The target was the archaeal UPF0248 protein AKJ54_00065.

Target sequence: MGPKDVLDKLKWHPDYEIDKAKVKIVHRGKTKSQRTIRGENILELGSGFMKIRRGNKTVKIPYHRVLKIENSKGVIWRKES

Starting minibinder, 81 residues: MDRKLFDELFNIAIKEVEEEDVKEFEEMKAGNYSVEFREKDGILYAFLTDSDGDAVAFAFEIINGKYVFPFIFEGAPSDLF

Predicted starting complex, target first:
Amino acid sequence: MGPKDVLDKLKWHPDYEIDKAKVKIVHRGKTKSQRTIRGENILELGSGFMKIRRGNKTVKIPYHRVLKIENSKGVIWRKES
Amino acid sequence: MDRKLFDELFNIAIKEVEEEDVKEFEEMKAGNYSVEFREKDGILYAFLTDSDGDAVAFAFEIINGKYVFPFIFEGAPSDLF
Repeated sequence: MGPKDVLDKLKWHPDYEIDKAKVKIVHRGKTKSQRTIRGENILELGSGFMKIRRGNKTVKIPYHRVLKIENSKGVIWRKES
Repeated sequence: MDRKLFDELFNIAIKEVEEEDVKEFEEMKAGNYSVEFREKDGILYAFLTDSDGDAVAFAFEIINGKYVFPFIFEGAPSDLF
């Protein structure tokens, strides 16, 4: 089960609030720094990427950059290494 | 051959990125890079790939034959399909 399937569950399932989720990614660039996307900034879940609000701009990020998804209940998805 | 169009689109899209990312994208463009255009679902993606293989697209909605509403796609052409 991939990160898109988990995020879709958080978005559509009545017992979950995607807005409260945190999605950790590997940011593009040479440093490969990690950034956390708040679920409230996820605008759309596409087939191969997610659309997010970053500041007052929008960015599309491929799902393969996702390292971890967590919410108030803990870590609900983590990329296996 | 398509470098002139890329330069025009880059100059438009760079105004829509966060200030901390502007320097990075300008450095990528100032170095050795390749350009590749893709169209999918009414979006033109102008991909820039640097010599290290790091890729990003400056993307535009295509509306009435015009390129508008720029956004950033933080992936490679292979991530689009």

All structures and binding changes described here were predicted by a computational model, and none was measured.

## Candidate 1: F71A/L80V

The starting design served as the first reference. Its Phe71, on strand 4, lay against target Lys60, while Leu80, in a loop, had no consistent contact with the target. Predicted affinity fell with F71A/L80V, and the binder could not be placed with confidence. Alanine probably left too little surface against the lysine's hydrocarbon chain, although L80V may have contributed.

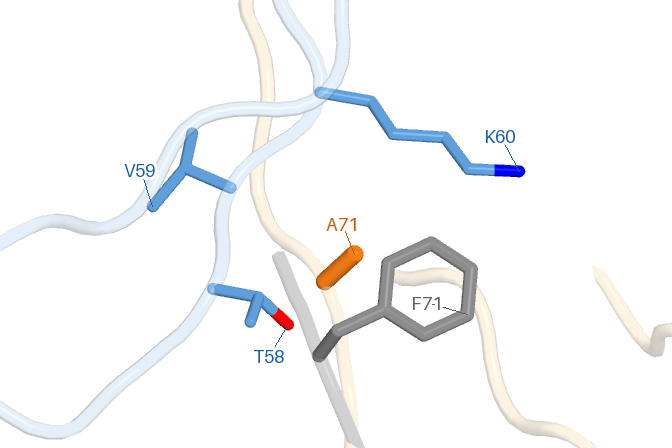
F71A laid onto the reference pose near target Thr58, Val59 and Lys60, with the old side chain in gray, the new one in orange and target residues in blue. Throughout, dashed lines are the polar contacts of just the one model drawn; some don't hold up in repeat predictions, and the text doesn't count them.

## Candidate 2: K15Q/I72N

Binder Lys15, on helix 1, only grazed target Lys57. Ile72, on binder strand 4, rested on target Val59 and shared a backbone hydrogen bond with target Lys60. K15Q/I72N underperformed in silico and gave no reliable binding arrangement. A polar asparagine was plausibly a poor partner for the nonpolar valine, though the two mutations were not separated.

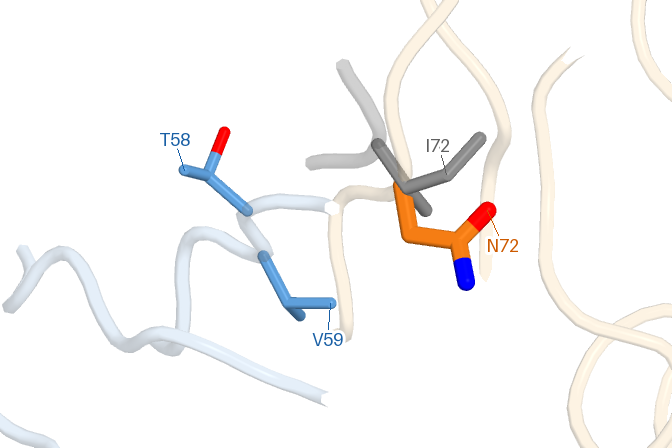
I72N beside target Thr58 and Val59.

## Candidate 3: F25G/F71Q

F25G/F71Q removed two binder rings: Phe25 on helix 2, which leaned on target Arg28, and Phe71, which met target Lys60. Predicted binding was weaker, and the binder's position became uncertain. Aromatic rings can cover the long side chains of arginine and lysine, so either loss may have mattered. Glycine could also have loosened the helix.

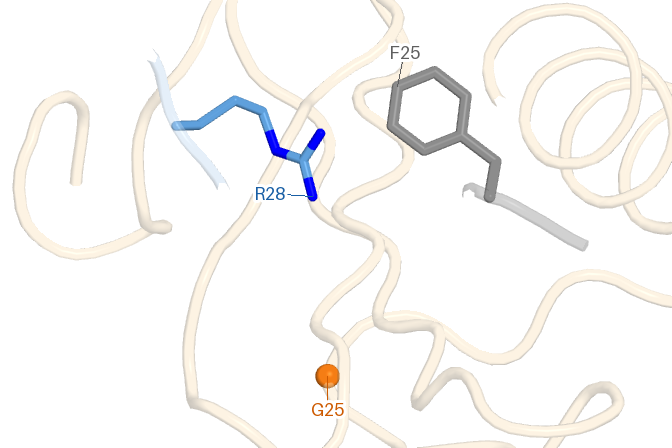
F25G laid onto the reference pose, with target Arg28.

## Candidate 4: A55E/I72W

A55E put a charge on binder strand 3, where Ala55 brushed target Arg28, and I72W enlarged the side chain resting on target Val59. The pair was predicted to impair binding. No dependable complex emerged to show whether the glutamate reached the arginine. Tryptophan may have been too bulky for a site where the two backbones ran close together.

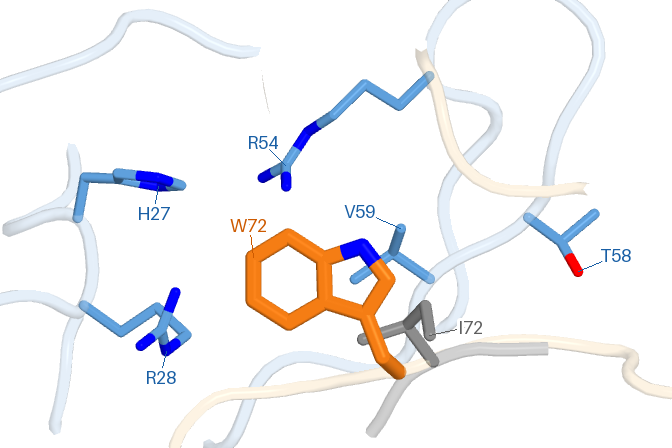
I72W laid onto the reference pose among target Arg28, Arg54, Thr58 and Val59.

## Candidate 5: V56I/I72W

Here I72W, facing target Val59, came with V56I on binder strand 3, where Val56 lay against target Arg28. Predicted affinity fell, and the contacts could not be read with confidence. A second loss with tryptophan, this time beside a conservative mutation, added to the suspicion that it fitted poorly.

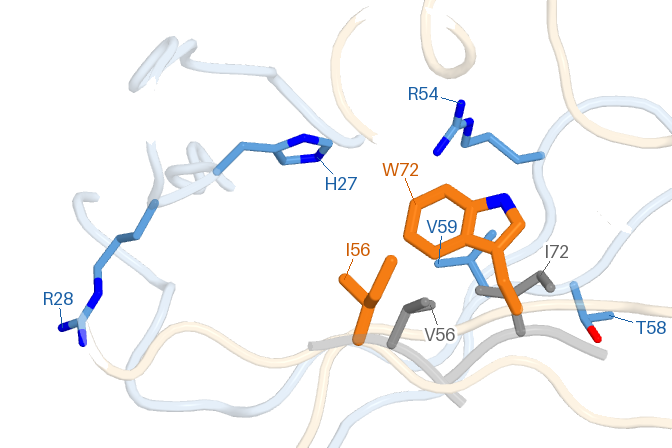
I72W and V56I near target His27, Arg28, Arg54 and Val59.

## Candidate 6: F71Y/E74Q

F71Y added a hydroxyl to the ring on target Lys60, and E74Q neutralized a binder loop residue. Glu74 had formed a salt bridge with target Arg54, touched target Arg28 and Val59, and hydrogen-bonded through its backbone to target Lys60 and Arg65. The candidate underperformed in silico, with no well-defined placement. Glutamine cannot form a salt bridge, which offered a likely reason, but the tyrosine could not be ruled out.

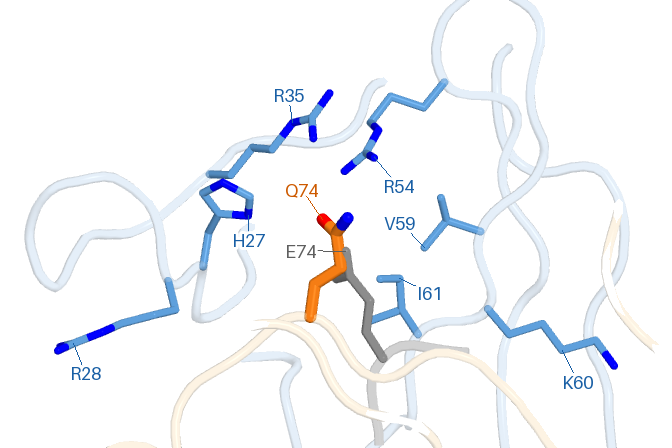
E74Q surrounded by target residues including Arg28, Arg54, Val59 and Lys60.

## Candidate 7: E20Y/D21P

Glu20 and Asp21, on binder helix 2, each formed a salt bridge with target Arg35. With E20Y/D21P, predicted binding weakened and no convincing arrangement was found. Neither replacement could balance the arginine's charge, and proline may also have distorted the helix. The starting design remained the reference.

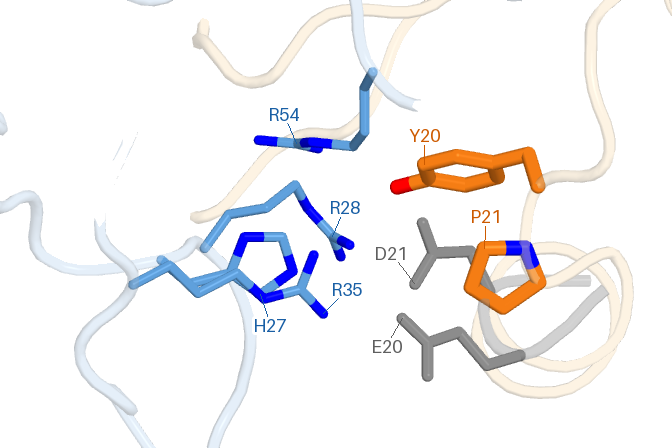
D21P and E20Y laid onto the reference pose near target His27, Arg28, Arg35 and Arg54.

## Candidate 8: E61K/P70E

E61K/P70E changed Glu61 on binder strand 3 and Pro70 on strand 4, neither of which touched the target consistently. Predicted affinity rose sharply, and this candidate became the reference.

Lys61 made no lasting contact, and Glu70 only skimmed target Lys57. Its neighbours did more: binder Phe69 now lay against target Lys57, and binder Phe71 against target Thr58. The binder gave up a hydrogen bond from Glu18 to the backbone of target Gly55, a salt bridge from Asp52 to target Lys30, and contact between Phe73 and target Phe49.

Proline lacks a backbone NH and fits poorly in most strands, so its removal may have let strand 4 align better with the target. E61K could also have helped, since neither mutation was tried alone.

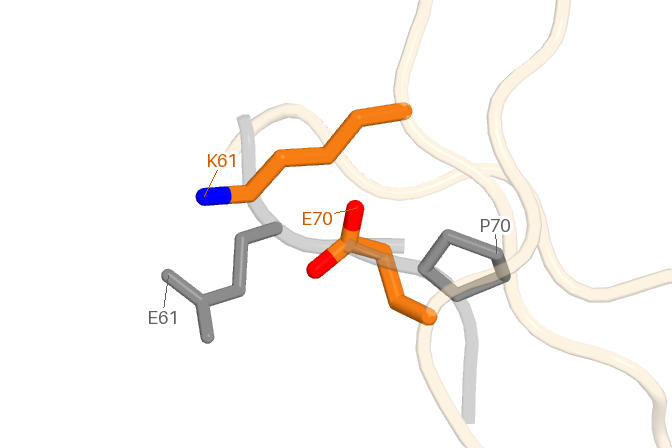
P70E and E61K, with no target residue close enough to be drawn.

## Candidate 9: E24D/F25Y

In the new reference, Glu24 on binder helix 2 hydrogen-bonded to target His27 and formed a salt bridge with target Arg35, while Phe25 leaned on target Arg28. E24D/F25Y outperformed that design in silico, and both mutations were carried forward.

Asp24 kept both partners, and Tyr25 made only glancing contact with target Arg28 and Arg54. Binder Glu18 gained contact with target Arg54. Binder Val56 and Phe71 lost their packing against target Arg28 and Thr58, respectively, and binder Glu74 lost its backbone bond to target Arg65. A shorter acid might hold the same partners with less loss of flexibility, but the contacts did not clearly explain the gain.

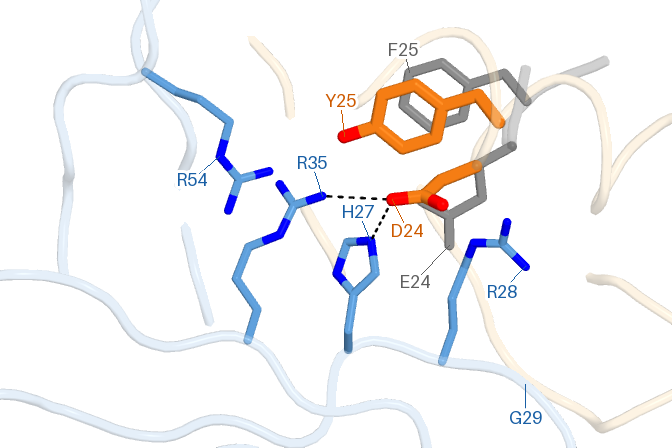
E24D and F25Y with target His27, Arg28, Arg35 and Arg54.

## Candidate 10: E16W/E70Y

E16W/E70Y exchanged two binder acids for aromatics. Glu16, on helix 1, lay along target Lys57 and formed a salt bridge with it, while Glu70 brushed target Lys57 and Thr58. The modelled interface deteriorated.

Trp16 hardly reached the lysine, and Tyr70 had no stable contact. Binder Phe69 lost both its packing and its backbone hydrogen bond to target Lys57, and binder Glu18 left target Arg54. New contacts from binder Val17 and Asp21 to the lysine, and from Phe71 to target Thr58, apparently did not compensate. This suggested that the region around target Lys57 was better served by acids than by large rings.

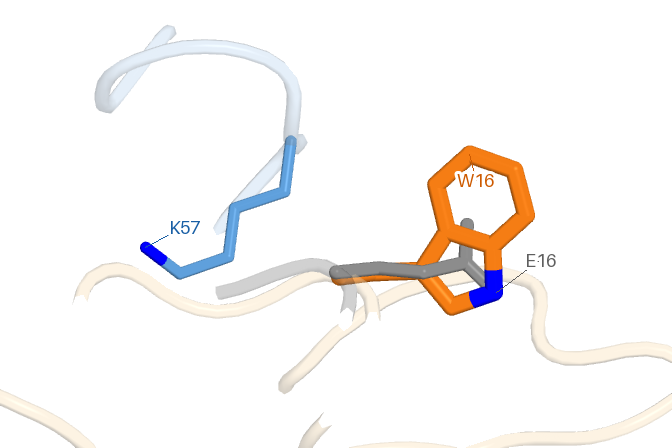
E16W beside target Lys57.

## Candidate 11: D24E/I72E

D24E restored the longer acid at the binder position facing target His27 and Arg35. I72E put a charge in place of Ile72, which covered target Val59 and by now shared backbone hydrogen bonds with target Thr58 and Lys60. Predicted binding was much weaker.

Glu24 kept target His27 but moved its salt bridge to target Arg28. Glu72 still met Val59 and Lys60 but lost the bond to Thr58, and binder Phe69 lost its backbone bond to target Lys57. Other contacts shifted too, including a new salt bridge from binder Glu20 to target Arg35. A charge against the valine may have frayed the strand pairing, though D24E could have shared the cost.

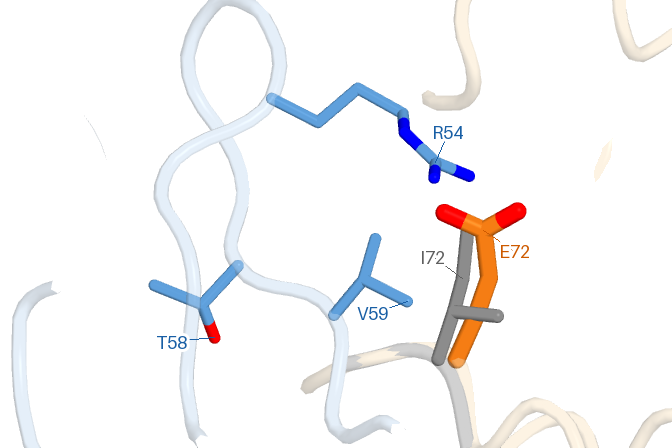
I72E near target Arg54, Thr58 and Val59.

## Candidate 12: D24N/D54R

D24N/D54R removed two binder acids: Asp24, the partner of target His27 and Arg35, and Asp54 on strand 3, which rested against target Arg28. Predicted affinity was essentially unchanged, and the reference was kept.

Asn24 touched its former partners only lightly, Arg54 of the binder still lay against target Arg28, and binder Met28 lost contact with that arginine. These two acids thus seemed dispensable, unless the mutations had offsetting effects.

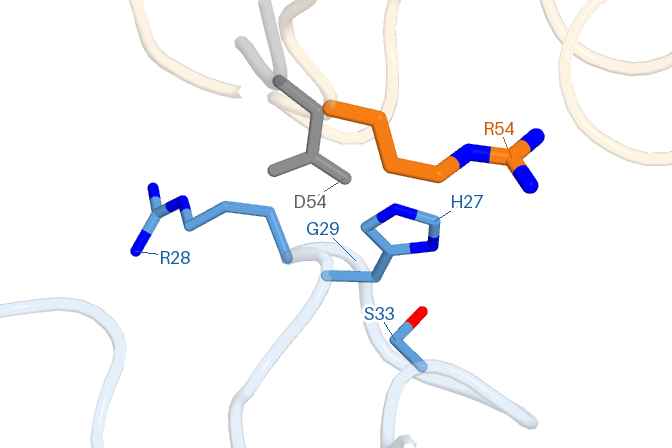
D54R with target His27, Arg28, Gly29 and Ser33.

## Candidate 13: V22A/F47W

V22A shortened a side chain on binder helix 2, and F47W enlarged one on strand 2. Neither Val22 nor Phe47 had a persistent target contact. The modelled interface improved, making this candidate the reference.

The new residues likewise stayed out of the interface. Binder Asp21 replaced Glu18 in packing against target Arg54, and binder Glu74 regained its backbone bond to target Arg65. Repacking within the binder may have positioned these residues better, but no direct contact explained the result.

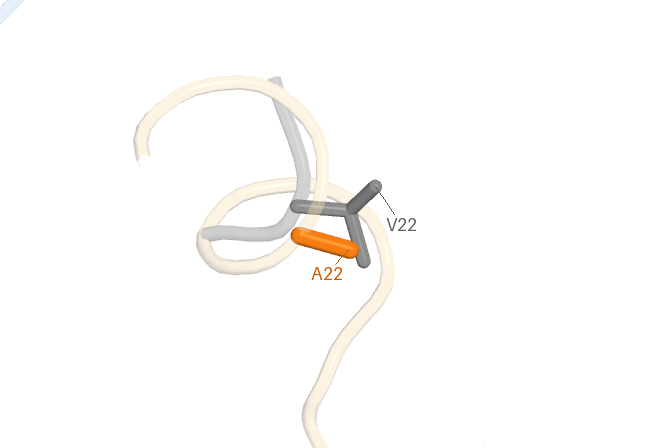
V22A, with no target residue near enough to be shown.

## Candidate 14: E70L/I72W

E70L/I72W altered binder strand 4, where Glu70 grazed target Lys57 and Thr58, and Ile72 lay on target Val59 while bonding to the backbone on either side of it. Predicted affinity fell steeply, and no trustworthy complex was obtained. Tryptophan at this position had now accompanied a loss with three different partners, consistent with crowding of the paired strands, although the leucine may have added to it.

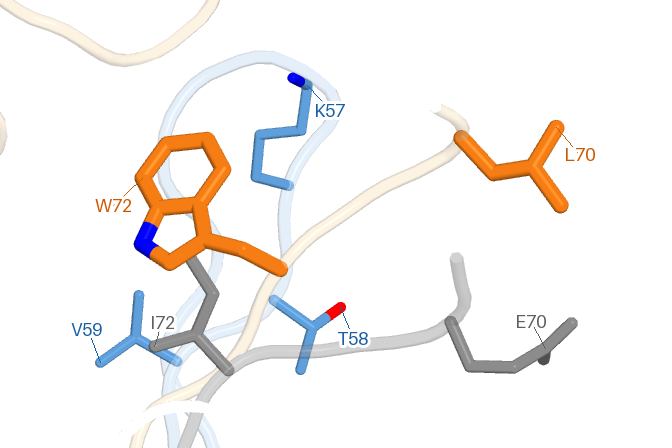
I72W and E70L along target Lys57, Thr58 and Val59.

## Candidate 15: D21W/G75I

Binder Asp21 formed salt bridges with target Arg35 and Arg54, and Gly75, in the loop after strand 4, just reached target Pro62. D21W/G75I was predicted to impair binding severely, leaving the binder's placement unresolved. Tryptophan removed a charge shared by two arginines, while isoleucine may have crowded or strained the loop. Either could have accounted for the loss.

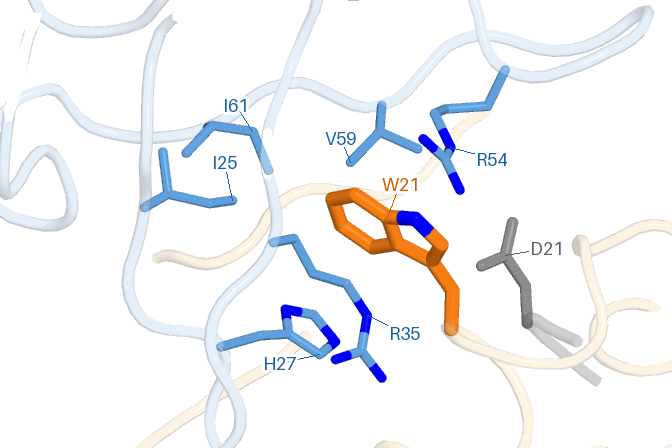
D21W among target residues including His27, Arg35, Arg54 and Val59.

## Candidate 16: F69Y/I72Q

F69Y/I72Q made binder strand 4 more polar. Phe69 had lain against target Lys57 and bonded to it through the backbone, while Ile72 engaged target Thr58, Val59 and Lys60. The candidate underperformed the reference in silico.

Tyr69 kept only slight contact with the lysine. Gln72 retained Val59 and Lys60 but lost the backbone bond to Thr58, as Glu72 had. The resemblance suggested that even an uncharged polar residue supported the pairing less well than isoleucine, though F69Y may also have loosened it.

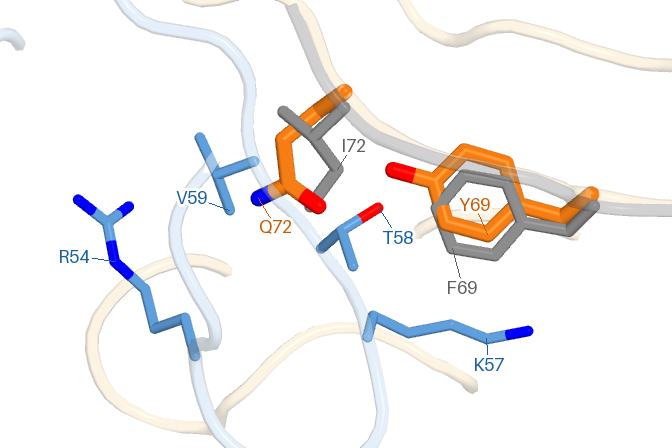
I72Q and F69Y near target Arg54, Lys57, Thr58 and Val59.

## Candidate 17: E27M/G75L

Glu27, on binder helix 2, lightly touched target Gly29 and Lys30, as binder Gly75 did target Pro62. Predicted binding was far weaker with E27M/G75L, and the model gave no assured position for the binder. Both bulky replacements of Gly75 had come with large losses, hinting that the loop needed glycine's small size or flexibility, but neither was tested alone.

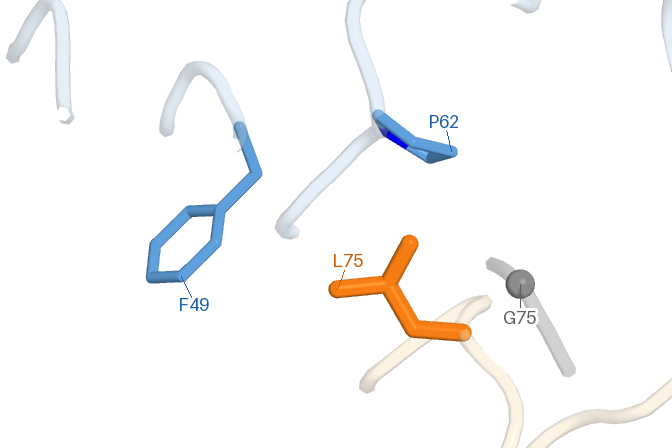
G75L beside target Phe49 and Pro62.

## The resulting design and what the predictions favored

Candidate 13 was the best design overall. It carried V22A/E24D/F25Y/F47W/E61K/P70E, with a confidently modelled interface and far stronger predicted binding than the starting design.

Final sequence: MDRKLFDELFNIAIKEVEEEDAKDYEEMKAGNYSVEFREKDGILYAWLTDSDGDAVAFAFKIINGKYVFEFIFEGAPSDLF

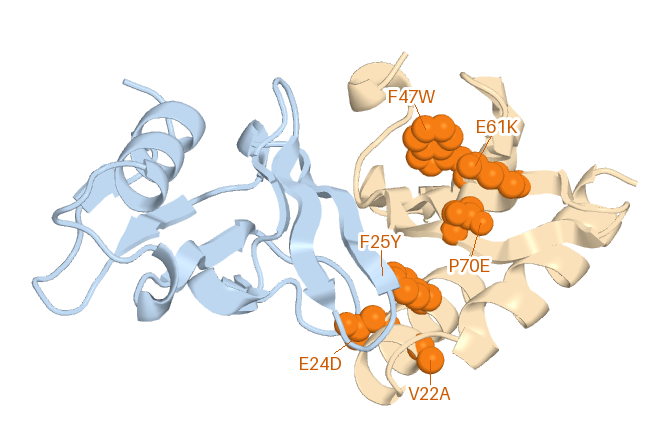
The whole final complex, with the target in pale blue, the binder in pale orange and side chains that differ from the start as orange spheres.

The predictions favored a binder strand paired with the target backbone from Lys57 to Lys60 and lined with hydrophobic side chains. Binder Phe69 covered target Lys57, Phe71 covered target Lys60, Ile72 sat on target Val59, and Phe73 met target Phe49, Lys60 and Pro62. Isoleucine, being nonpolar, compact and suited to strands, appeared the best fit at position 72: every candidate with tryptophan, asparagine, glutamate or glutamine there underperformed in silico.

Around this strand, the predictions favored acids facing the target's basic residues: binder Glu16 with target Lys57, Asp21 with target Arg35 and Arg54, and Glu74 with target Arg54. Binder Asp79 contacted target Pro62 and His64 but was never varied, while the acids at binder positions 24 and 54 could be replaced together with little predicted change.

The predictions argued against replacing the strand's phenylalanines at 69 or 71, trading the acids at 16 or 21 for nonpolar residues, or putting bulk at Gly75. They also rewarded some changes outside the direct contacts, with the largest gain coming from the pair that removed a proline from the binding strand. Because all mutations came in pairs, these preferences for individual positions remained inferences.